Researcher: The target is Universal stress protein G from Rhodobacterales.

Target sequence: MFSHIMIPVDIHLPPEIRKALDVAAQMARWQNARITIVSVTGTQPGDVTHSDAKISTELQAIVDQLTEQSGSEVSARNIHSVDVAAEVDGDLTRAAEEIGADLIVVGTHAPRITDHIFSSHAGYLAKHAKVSVFVVR

Starting binder sequence: QYTIEEGIELQEREDFKKNSILIVDKDGNVQIMPIDSSHKEFLKAIIKIMDSSPSPIIVIANFEDN

The predicted pose of the binder on its target:
């Protein structure tokens, strides 16, 4: 039985993230689990840093939606990363430990059949994650 | 028993794509498990598998759009 679900999100809400959010909300409802959504944003000039208020607003919108869908306590956190593609798996693993999550629910960029990037992320998570991971494709 | 890459390739096939999950253990070994159920029962089955595992596992499931 899971008690605290962490969900990595992209604030632009691509379709695969919405699918993962719906799945996690249903799991949280059935398990009476709380949810923390985690956004990992880059520090490149003219990027996410210039829209911190927008990040906060978009995260709150997701929190409100998940709270309604799950009936559970939902929180948000944003992590700034120098190189998101290179660091995201480590940042997420560390965040899950820090918040005490016992499950990570993550979406992928389906339907890429030959996505070698996905294979390396799954490999990293298998080796380094101390909690269960549900990958929603 | 498969590698992660092999398991993903098999799950992409039309005869496995629906109603199957990949289970990855901490050593990176992959098992394909068919789950023949409705969408609602599919998620319940995944939760039951993850809840019953004595150690952390990775489950990879393909949900149809819609």
């Amino acid at each position: 039985m899971f008690s605290h679900i962490m969900i990595p999100v992209d604030i632009h809400l691509p379709p695969e993230i919405r699918k993962a959010l719906d799945v996690a909300a249903q799991m949280a409802r059935w398990q009476n689990a709380r949810i923390t959504i985690v956004s990992v944003t880059g520090t490149q000039p003219g990027d996410v840093t210039h829209s911190d208020a927008k990040i906060s607003t978009e995260l709150q919108a997701i929190v409100d939606q998940l709270t309604e869908q799950s009936g559970s306590e939902v929180s948000a956190r944003n992590i700034h990363s120098v190189d998101v593609a290179a660091e995201v798996d480590g940042d997420l693993t560390r965040a899950a430990e820090e918040i005490g999550a016992d499950l990570i629910v993550v979406g992928t960029h389906a339907p890429r059949i030959t996505d070698h990037i996905f294979s390396s992320h799954a490999g990293y998570l298998a080796k380094h994650a101390k909690v269960s991971v549900f990958v929603v494709r | 028993q498969y590698t992660i890459e092999e398991g993903i390739e098999l799950q992409e096939r039309e005869d496995f794509k629906k109603n199957s999950i990949l289970i990855v253990d901490k050593d990176g070994n992959v098992q394909i498990m068919p789950i023949d159920s409705s969408h609602k029962e599919f998620l319940k089955a995944i939760i039951k598998i993850m809840d019953s595992s004595p150690s952390p596992i990775i489950v990879i499931a393909n949900f149809e759009d819609n």

All structures and outcomes here come from computational prediction, not from measurement.

The first design is I47V/A61D. Binder I47 rests on target M27 and W30, while binder A61 touches F134 and pairs its backbone with V135 and R137. What happens?

Modeller: Predicted binding is far weaker, and no reliable pose emerges. An aspartate beside the target's nonpolar F134 could be costly to bury, though I47V may contribute too. The starting sequence remains the working design.

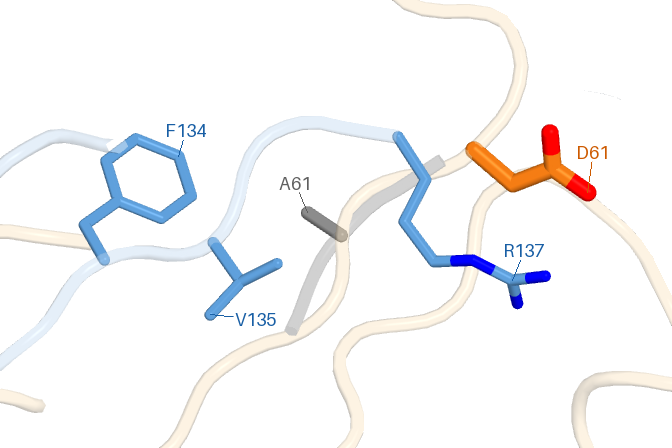
A61D is overlaid on the earlier pose near target F134, V135 and R137, with the old side chain gray, the new one orange and target residues blue. Only one of the repeated predictions is pictured each time, with dashes for its possible hydrogen bonds; some don't hold up in repeat predictions, and the text doesn't count them.

Researcher: E12G/A61I changes that alanine again, along with binder E12, which touches target I113 and forms a salt bridge with R137.

Modeller: It is predicted to bind much worse. G12 has no lasting contact. I61 keeps the backbone pairing and touches target F134 and V136, but binder L43 loses Q26 and M27. Extra bulk at 61 may disturb the packing, and glycine may weaken the first helix.

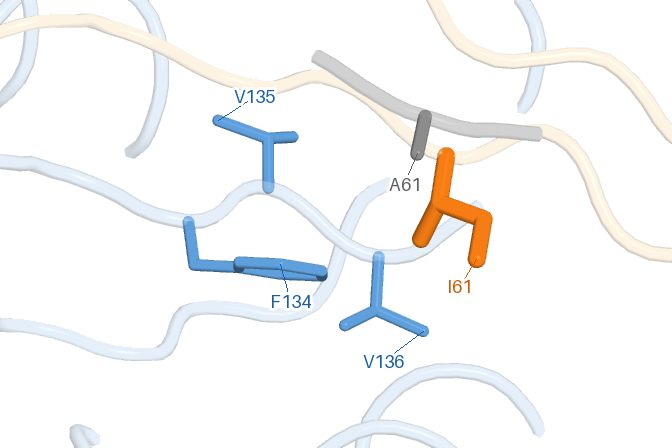
A61I is shown with target F134, V135 and V136.

Researcher: What about I32V/S37P? Neither binder residue, one in the second strand and one in a loop, consistently contacts the target.

Modeller: Predicted binding is essentially unchanged, so the mutations are not kept. Both new residues stay off the interface, which probably explains the tolerance, although binder K40 loses target W30.

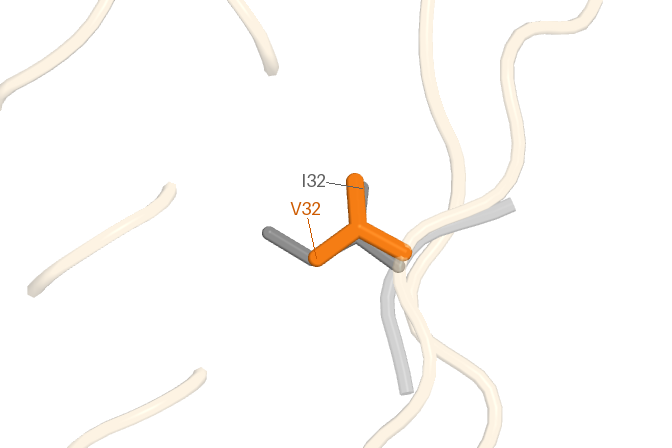
I32V is shown with no target residue near enough to draw.

Researcher: In L43F/I60L, binder L43 lies in the second helix against target V23, Q26, M27, W30 and F134. Binder I60, in the third strand, touches V135 and R137.

Modeller: The modelled interface deteriorates sharply. F43 reaches only V23 and Q26, and L60 only V135. Both remain hydrophobic, so shape is the likely problem, though I cannot separate their effects.

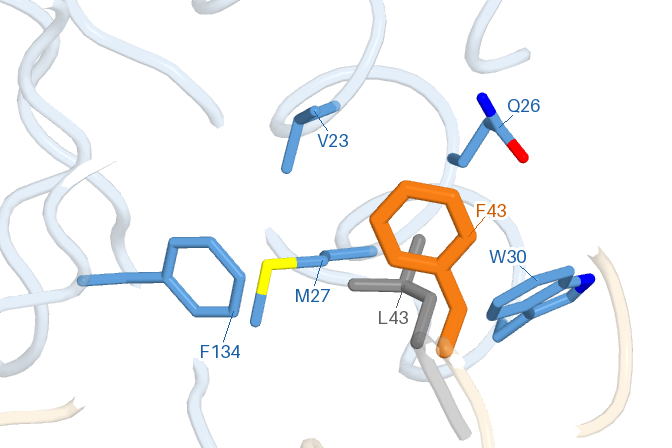
L43F is shown with target V23, Q26, M27, W30 and F134.

Researcher: I47H/I57M changes binder I47, against target M27 and W30, and binder I57, whose backbone hydrogen-bonds to S132 and V133.

Modeller: Predicted binding is reduced. M57 preserves those bonds, but H47 retains only W30, and binder E12 loses its salt bridge as E5 gains one with target K127. The more polar histidine may suit this hydrophobic patch poorly.

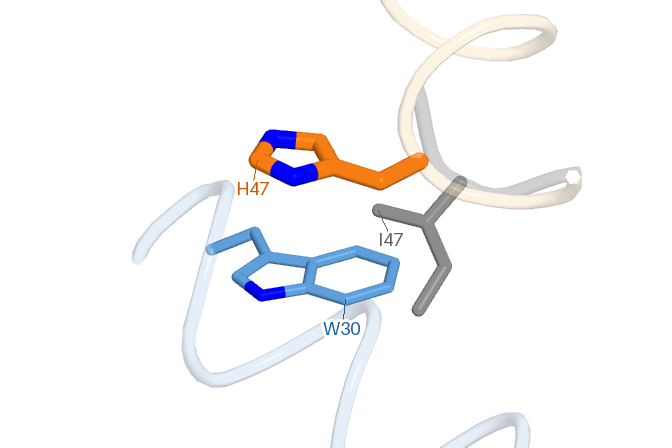
I47H is shown beside target W30, with the old binder overlaid on the new pose.

Researcher: And K44I/I60W? Binder K44 lies against target W30, and binder I60 against V135 and R137.

Modeller: This pair is predicted to destabilize the complex. Both replacements keep the same partners, so the contacts do not explain the decline.

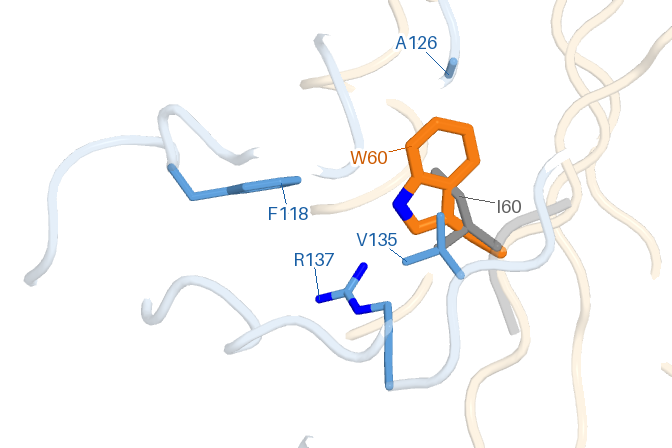
I60W is shown with target F118, A126, V135 and R137.

Researcher: In E5D/F63L, binder E5 has no regular partner. Binder F63, in a loop, touches target K19, V23, F134 and V136, with backbone bonds to K19 and R137.

Modeller: Predicted binding is about the same, and the working design stands. L63 keeps the backbone bonds and still touches V23 and V136, while D5 only grazes target H116. The aromatic ring seems dispensable.

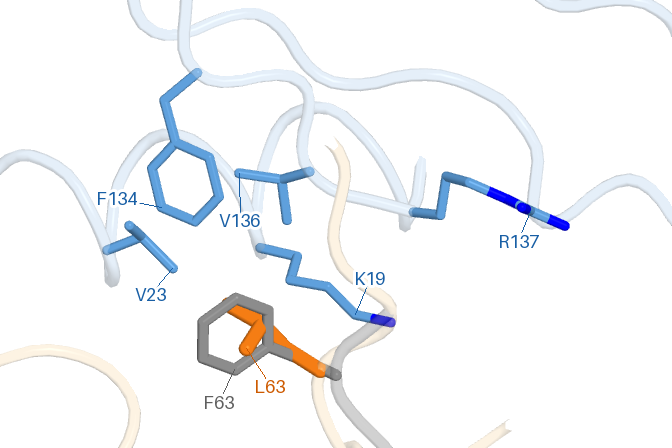
F63L is shown with target K19, V23, F134, V136 and R137.

Researcher: I46W/F63T changes that same phenylalanine and binder I46, which meets target F134 from the second helix.

Modeller: Predicted binding is greatly reduced, and the binder cannot be placed with confidence. Tryptophan might crowd F134, or the small, polar threonine might cover the V23 and V136 surface poorly. Either could be responsible.

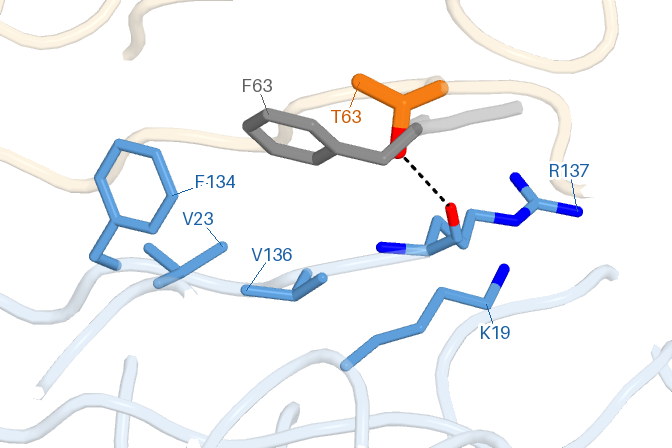
F63T is shown with target K19, V23, F134, V136 and R137.

Researcher: How does I8T/I47P fare? Binder I8 touches target F118 from the first helix, and I47 covers M27 and W30.

Modeller: It is predicted to bind worse. T8 makes a backbone hydrogen bond to target R137, and P47 touches F2, M27 and Q31, but binder L43 loses M27 and F134. Proline lacks the backbone NH that a helix uses, so it may distort this stretch.

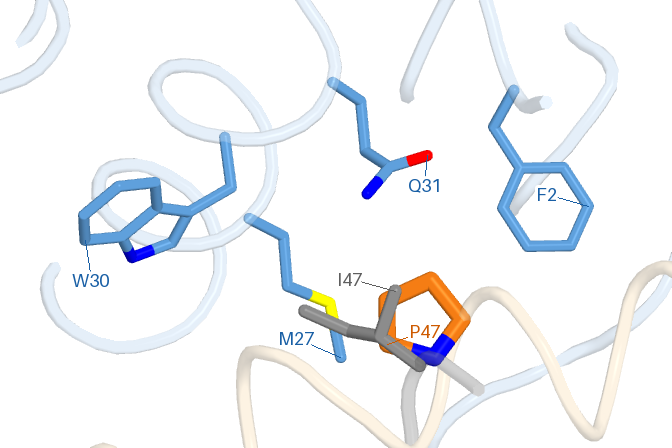
I47P is shown with target F2, M27, W30 and Q31.

Researcher: K40I/I57E replaces binder K40, which leans on target W30, and I57, with its backbone bonds to S132 and V133.

Modeller: The complex is predicted to be strongly destabilized, with no dependable pose to inspect. A charge at 57 might hinder strand pairing by having to shed water, but K40I cannot be excluded.

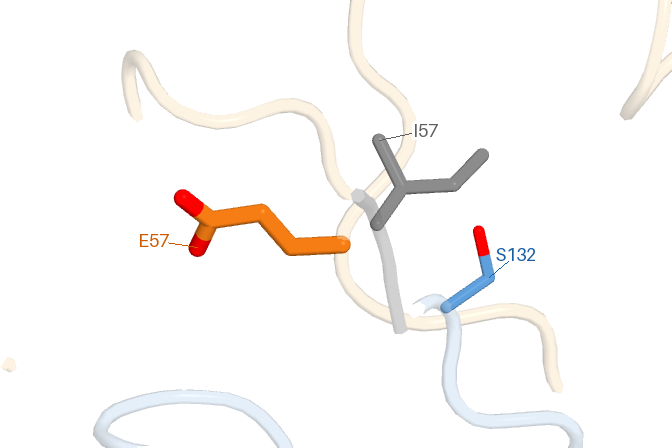
I57E is shown beside target S132.

Researcher: Next is I47Y/V59L. Binder I47 contacts target M27 and W30, while binder V59 touches F134 and pairs with the backbone of V133 and V135.

Modeller: Predicted binding is weaker. L59 keeps its contacts, but the pose shifts: Y47 meets target M1, binder H39 and F42 move onto W30, and L43 loses V23. Either larger side chain could be displacing the second helix.

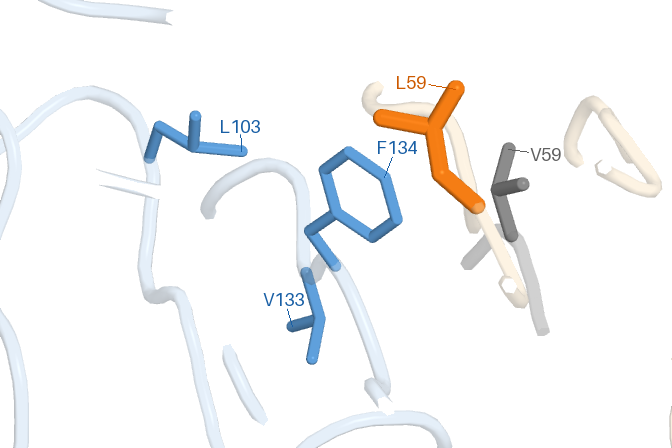
V59L is shown with target L103, V133 and F134.

Researcher: What of N62A/E64R? Binder N62 ends the third strand against target R137, and E64 is a loop residue without a steady partner.

Modeller: The modelled interface deteriorates. The binder adopts a different pose, with A62 pairing with target V133. R64 hydrogen-bonds to A126, A129 and S132 and lies against K130, V131 and S132. These mutations may favor another alignment of the strands, so the new contacts need not add to the old ones.

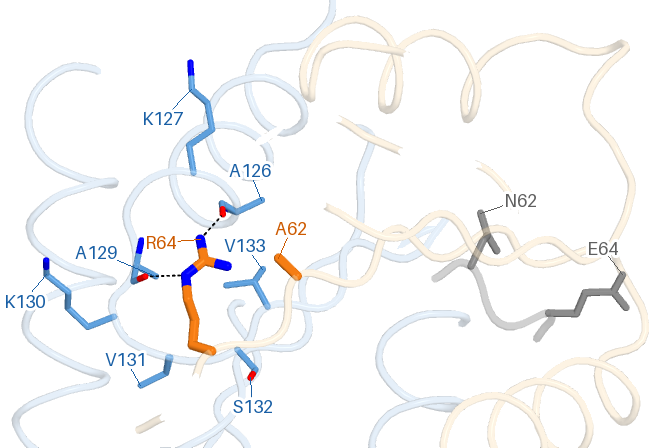
N62A/E64R is shown with target A126, K127, A129, K130, V131, S132 and V133, with the old binder overlaid on the new pose.

Researcher: E12D/I57L shortens binder E12, the partner of target I113 and R137, and reshapes I57, whose backbone bonds to S132 and V133.

Modeller: This is predicted to bind better and becomes the working design. L57 keeps the backbone bonds, while D12 has no lasting contact. Binder E5 gains a salt bridge with target K127, Q11 a backbone bond to R137, and D51 packing against M1, though L43 loses M27 and N62 loses R137. The first helix may settle more favorably, but neither mutation can be credited alone.

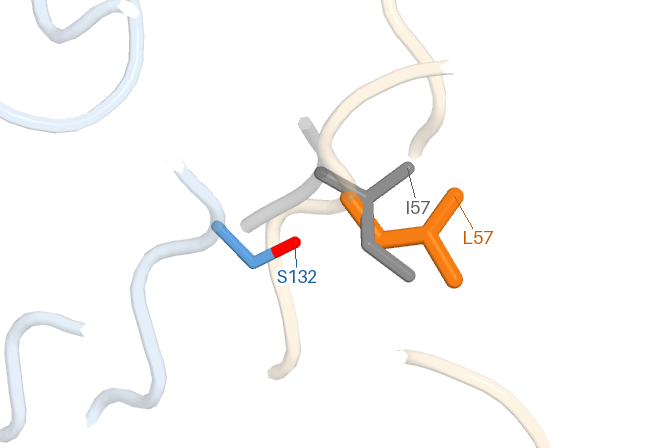
I57L is shown beside target S132.

Researcher: On that background, what does D51S/V59I do? Binder D51 touches target M1 and hydrogen-bonds to its backbone. V59 still pairs with V133 and V135 and touches F134.

Modeller: Predicted binding holds roughly level, so neither is carried forward. S51 keeps the hydrogen bond, and I59 all of valine's contacts, perhaps because both branch near the backbone, which suits a strand. Binder D12 gains a salt bridge with target R137, while the recent E5 and Q11 gains disappear.

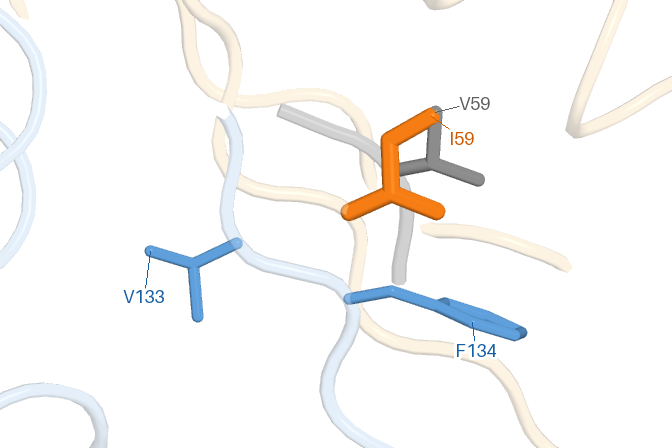
V59I is shown with target V133 and F134.

Researcher: I4L/D51S repeats the change beside target M1 and alters binder I4, which only brushes K127.

Modeller: Again predicted binding is about unchanged. L4 has no steady contact, and S51 touches target M1 and F2 without the hydrogen bond. The D12 salt bridge again replaces the E5 and Q11 bonds, suggesting that these polar arrangements are roughly interchangeable.

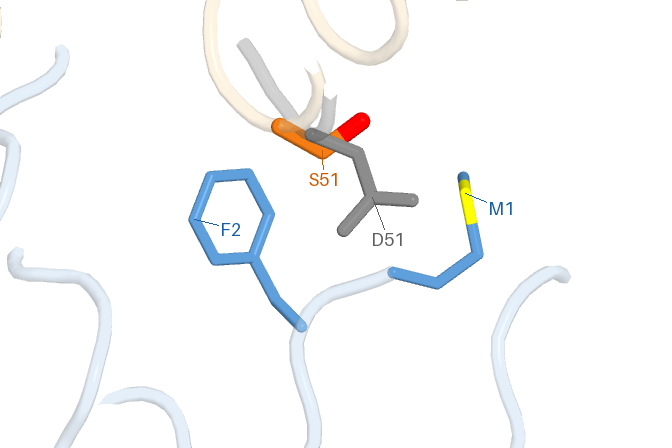
D51S is shown with target M1 and F2.

Researcher: I58L/V59W changes neighbors in the binder's third strand, where I58 touches target A126 and V59 touches F134.

Modeller: It is predicted to bind worse. L58 contacts target V133 instead, and W59 keeps its backbone pairing and F134. However, binder L43 loses F134, K40 loses W30, and L57 loses its bond to S132. The large indole may push its neighbors away, although I58L could share the blame.

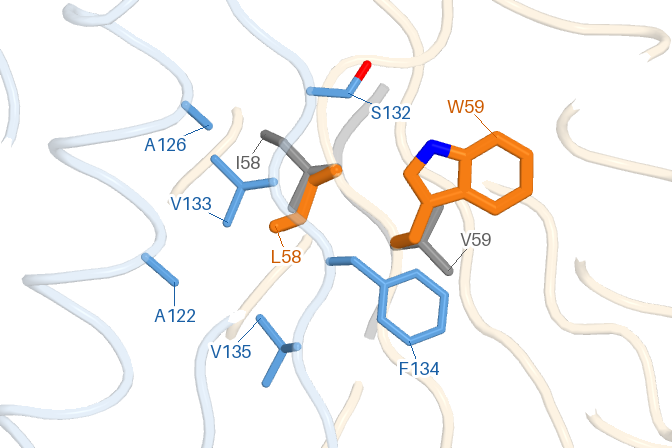
I58L/V59W is shown with target A122, A126, S132, V133, F134 and V135.

Researcher: And I47Y/D51W? Binder I47 now touches target M27, W30 and Q31, and D51 holds onto M1.

Modeller: There is no clear change in predicted binding, and the working design stays. Y47 keeps those partners and adds target F2, including a hydrogen bond to its backbone. W51 covers M1 and F2. Losses elsewhere, binder K40 from W30 and F63 from F134, may offset this. Tyrosine can evidently fit here, which hints that V59L mattered in the earlier pair, though the backgrounds differ.

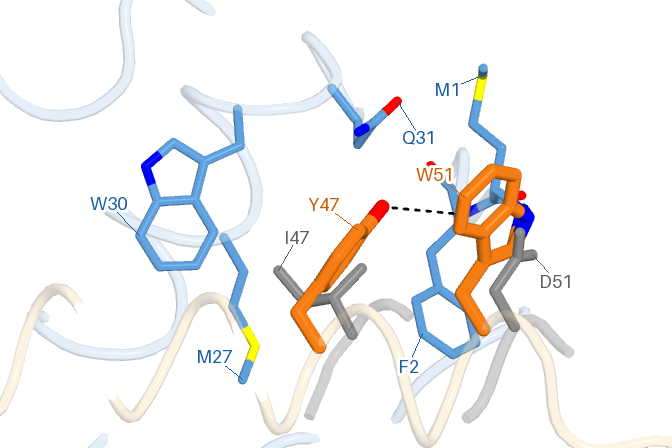
I47Y/D51W is shown with target M1, F2, M27, W30 and Q31.

Researcher: In S37M/F63L, binder S37 has no steady contact, while F63 now touches target F134 and V136 and pairs with the R137 backbone.

Modeller: Predicted binding is improved, making this the working design. M37 stays off the target, and L63 keeps only the backbone pairing. Elsewhere, binder F42 gains target F134, and D51 gains F2. The benefit may come indirectly through the second helix. Since F63L was neutral alongside E5D, S37M or the changed background may matter.

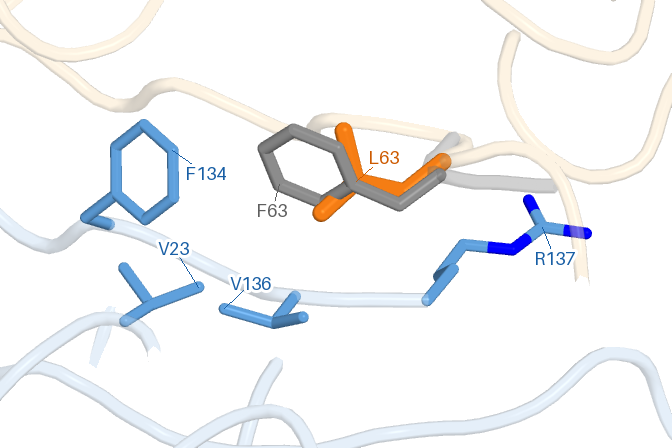
F63L is shown with target V23, F134, V136 and R137.

Researcher: M50L/S55P changes binder M50, nestled among target F2, L103, S132 and F134, and the loop residue S55, which has no regular partner.

Modeller: Predicted binding is weaker. L50 loses S132, which P55 barely reaches, although binder P56 gains a backbone bond to it. Binder F42 and L43 lose F134, I47 loses F2, and K18 approaches the like-charged target K19. Flexible methionine may seat the helix better, or proline may constrain the loop unfavorably.

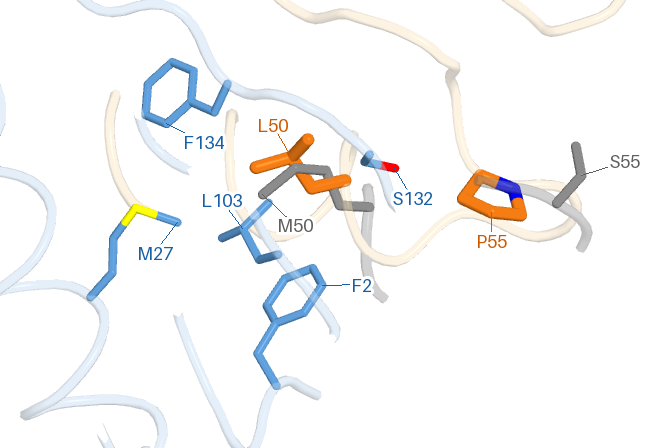
M50L/S55P is shown with target F2, M27, L103, S132 and F134.

Researcher: Which design is best overall?

Modeller: The one carrying E12D/S37M/I57L/F63L. It is predicted to bind better than the start, and its interface is modelled with confidence.

Final sequence: QYTIEEGIELQDREDFKKNSILIVDKDGNVQIMPIDMSHKEFLKAIIKIMDSSPSPLIVIANLEDN

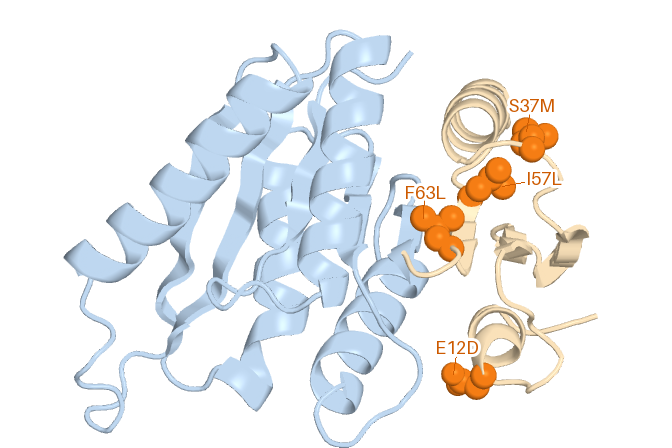
The final complex is shown with the target pale blue, the binder pale orange and side chains that differ from the start as orange spheres.

Researcher: What does this target want from a binder?

Modeller: The predictions favor a binder strand, positions 57 to 61, whose backbone pairs with target V133, V135 and R137, beside a helix covering the hydrophobic surface of F2, V23, M27, W30 and F134. Because mutations came in pairs, individual preferences are inferences.

Along the binder strand, they favor leucine at 57, isoleucine at 58 and 60, valine or isoleucine at 59, and a small alanine at 61, with leucine sufficient at 63. On the helix, they favor L43, I46, I47 and M50, with tyrosine at 47 tolerated in one setting. Position 51 accepts both small and large side chains. At the edges, binder Q11 bonds to target R137, and acidic E5 and D65 meet K127 and K19, while a salt bridge from position 12 appears optional.

The predictions argue against charge at binder 57 or 61, added bulk at 43, 46 or 61, tryptophan in the middle of the strand, histidine or proline at 47, and changes around 62 and 64 that realign the strand pairing.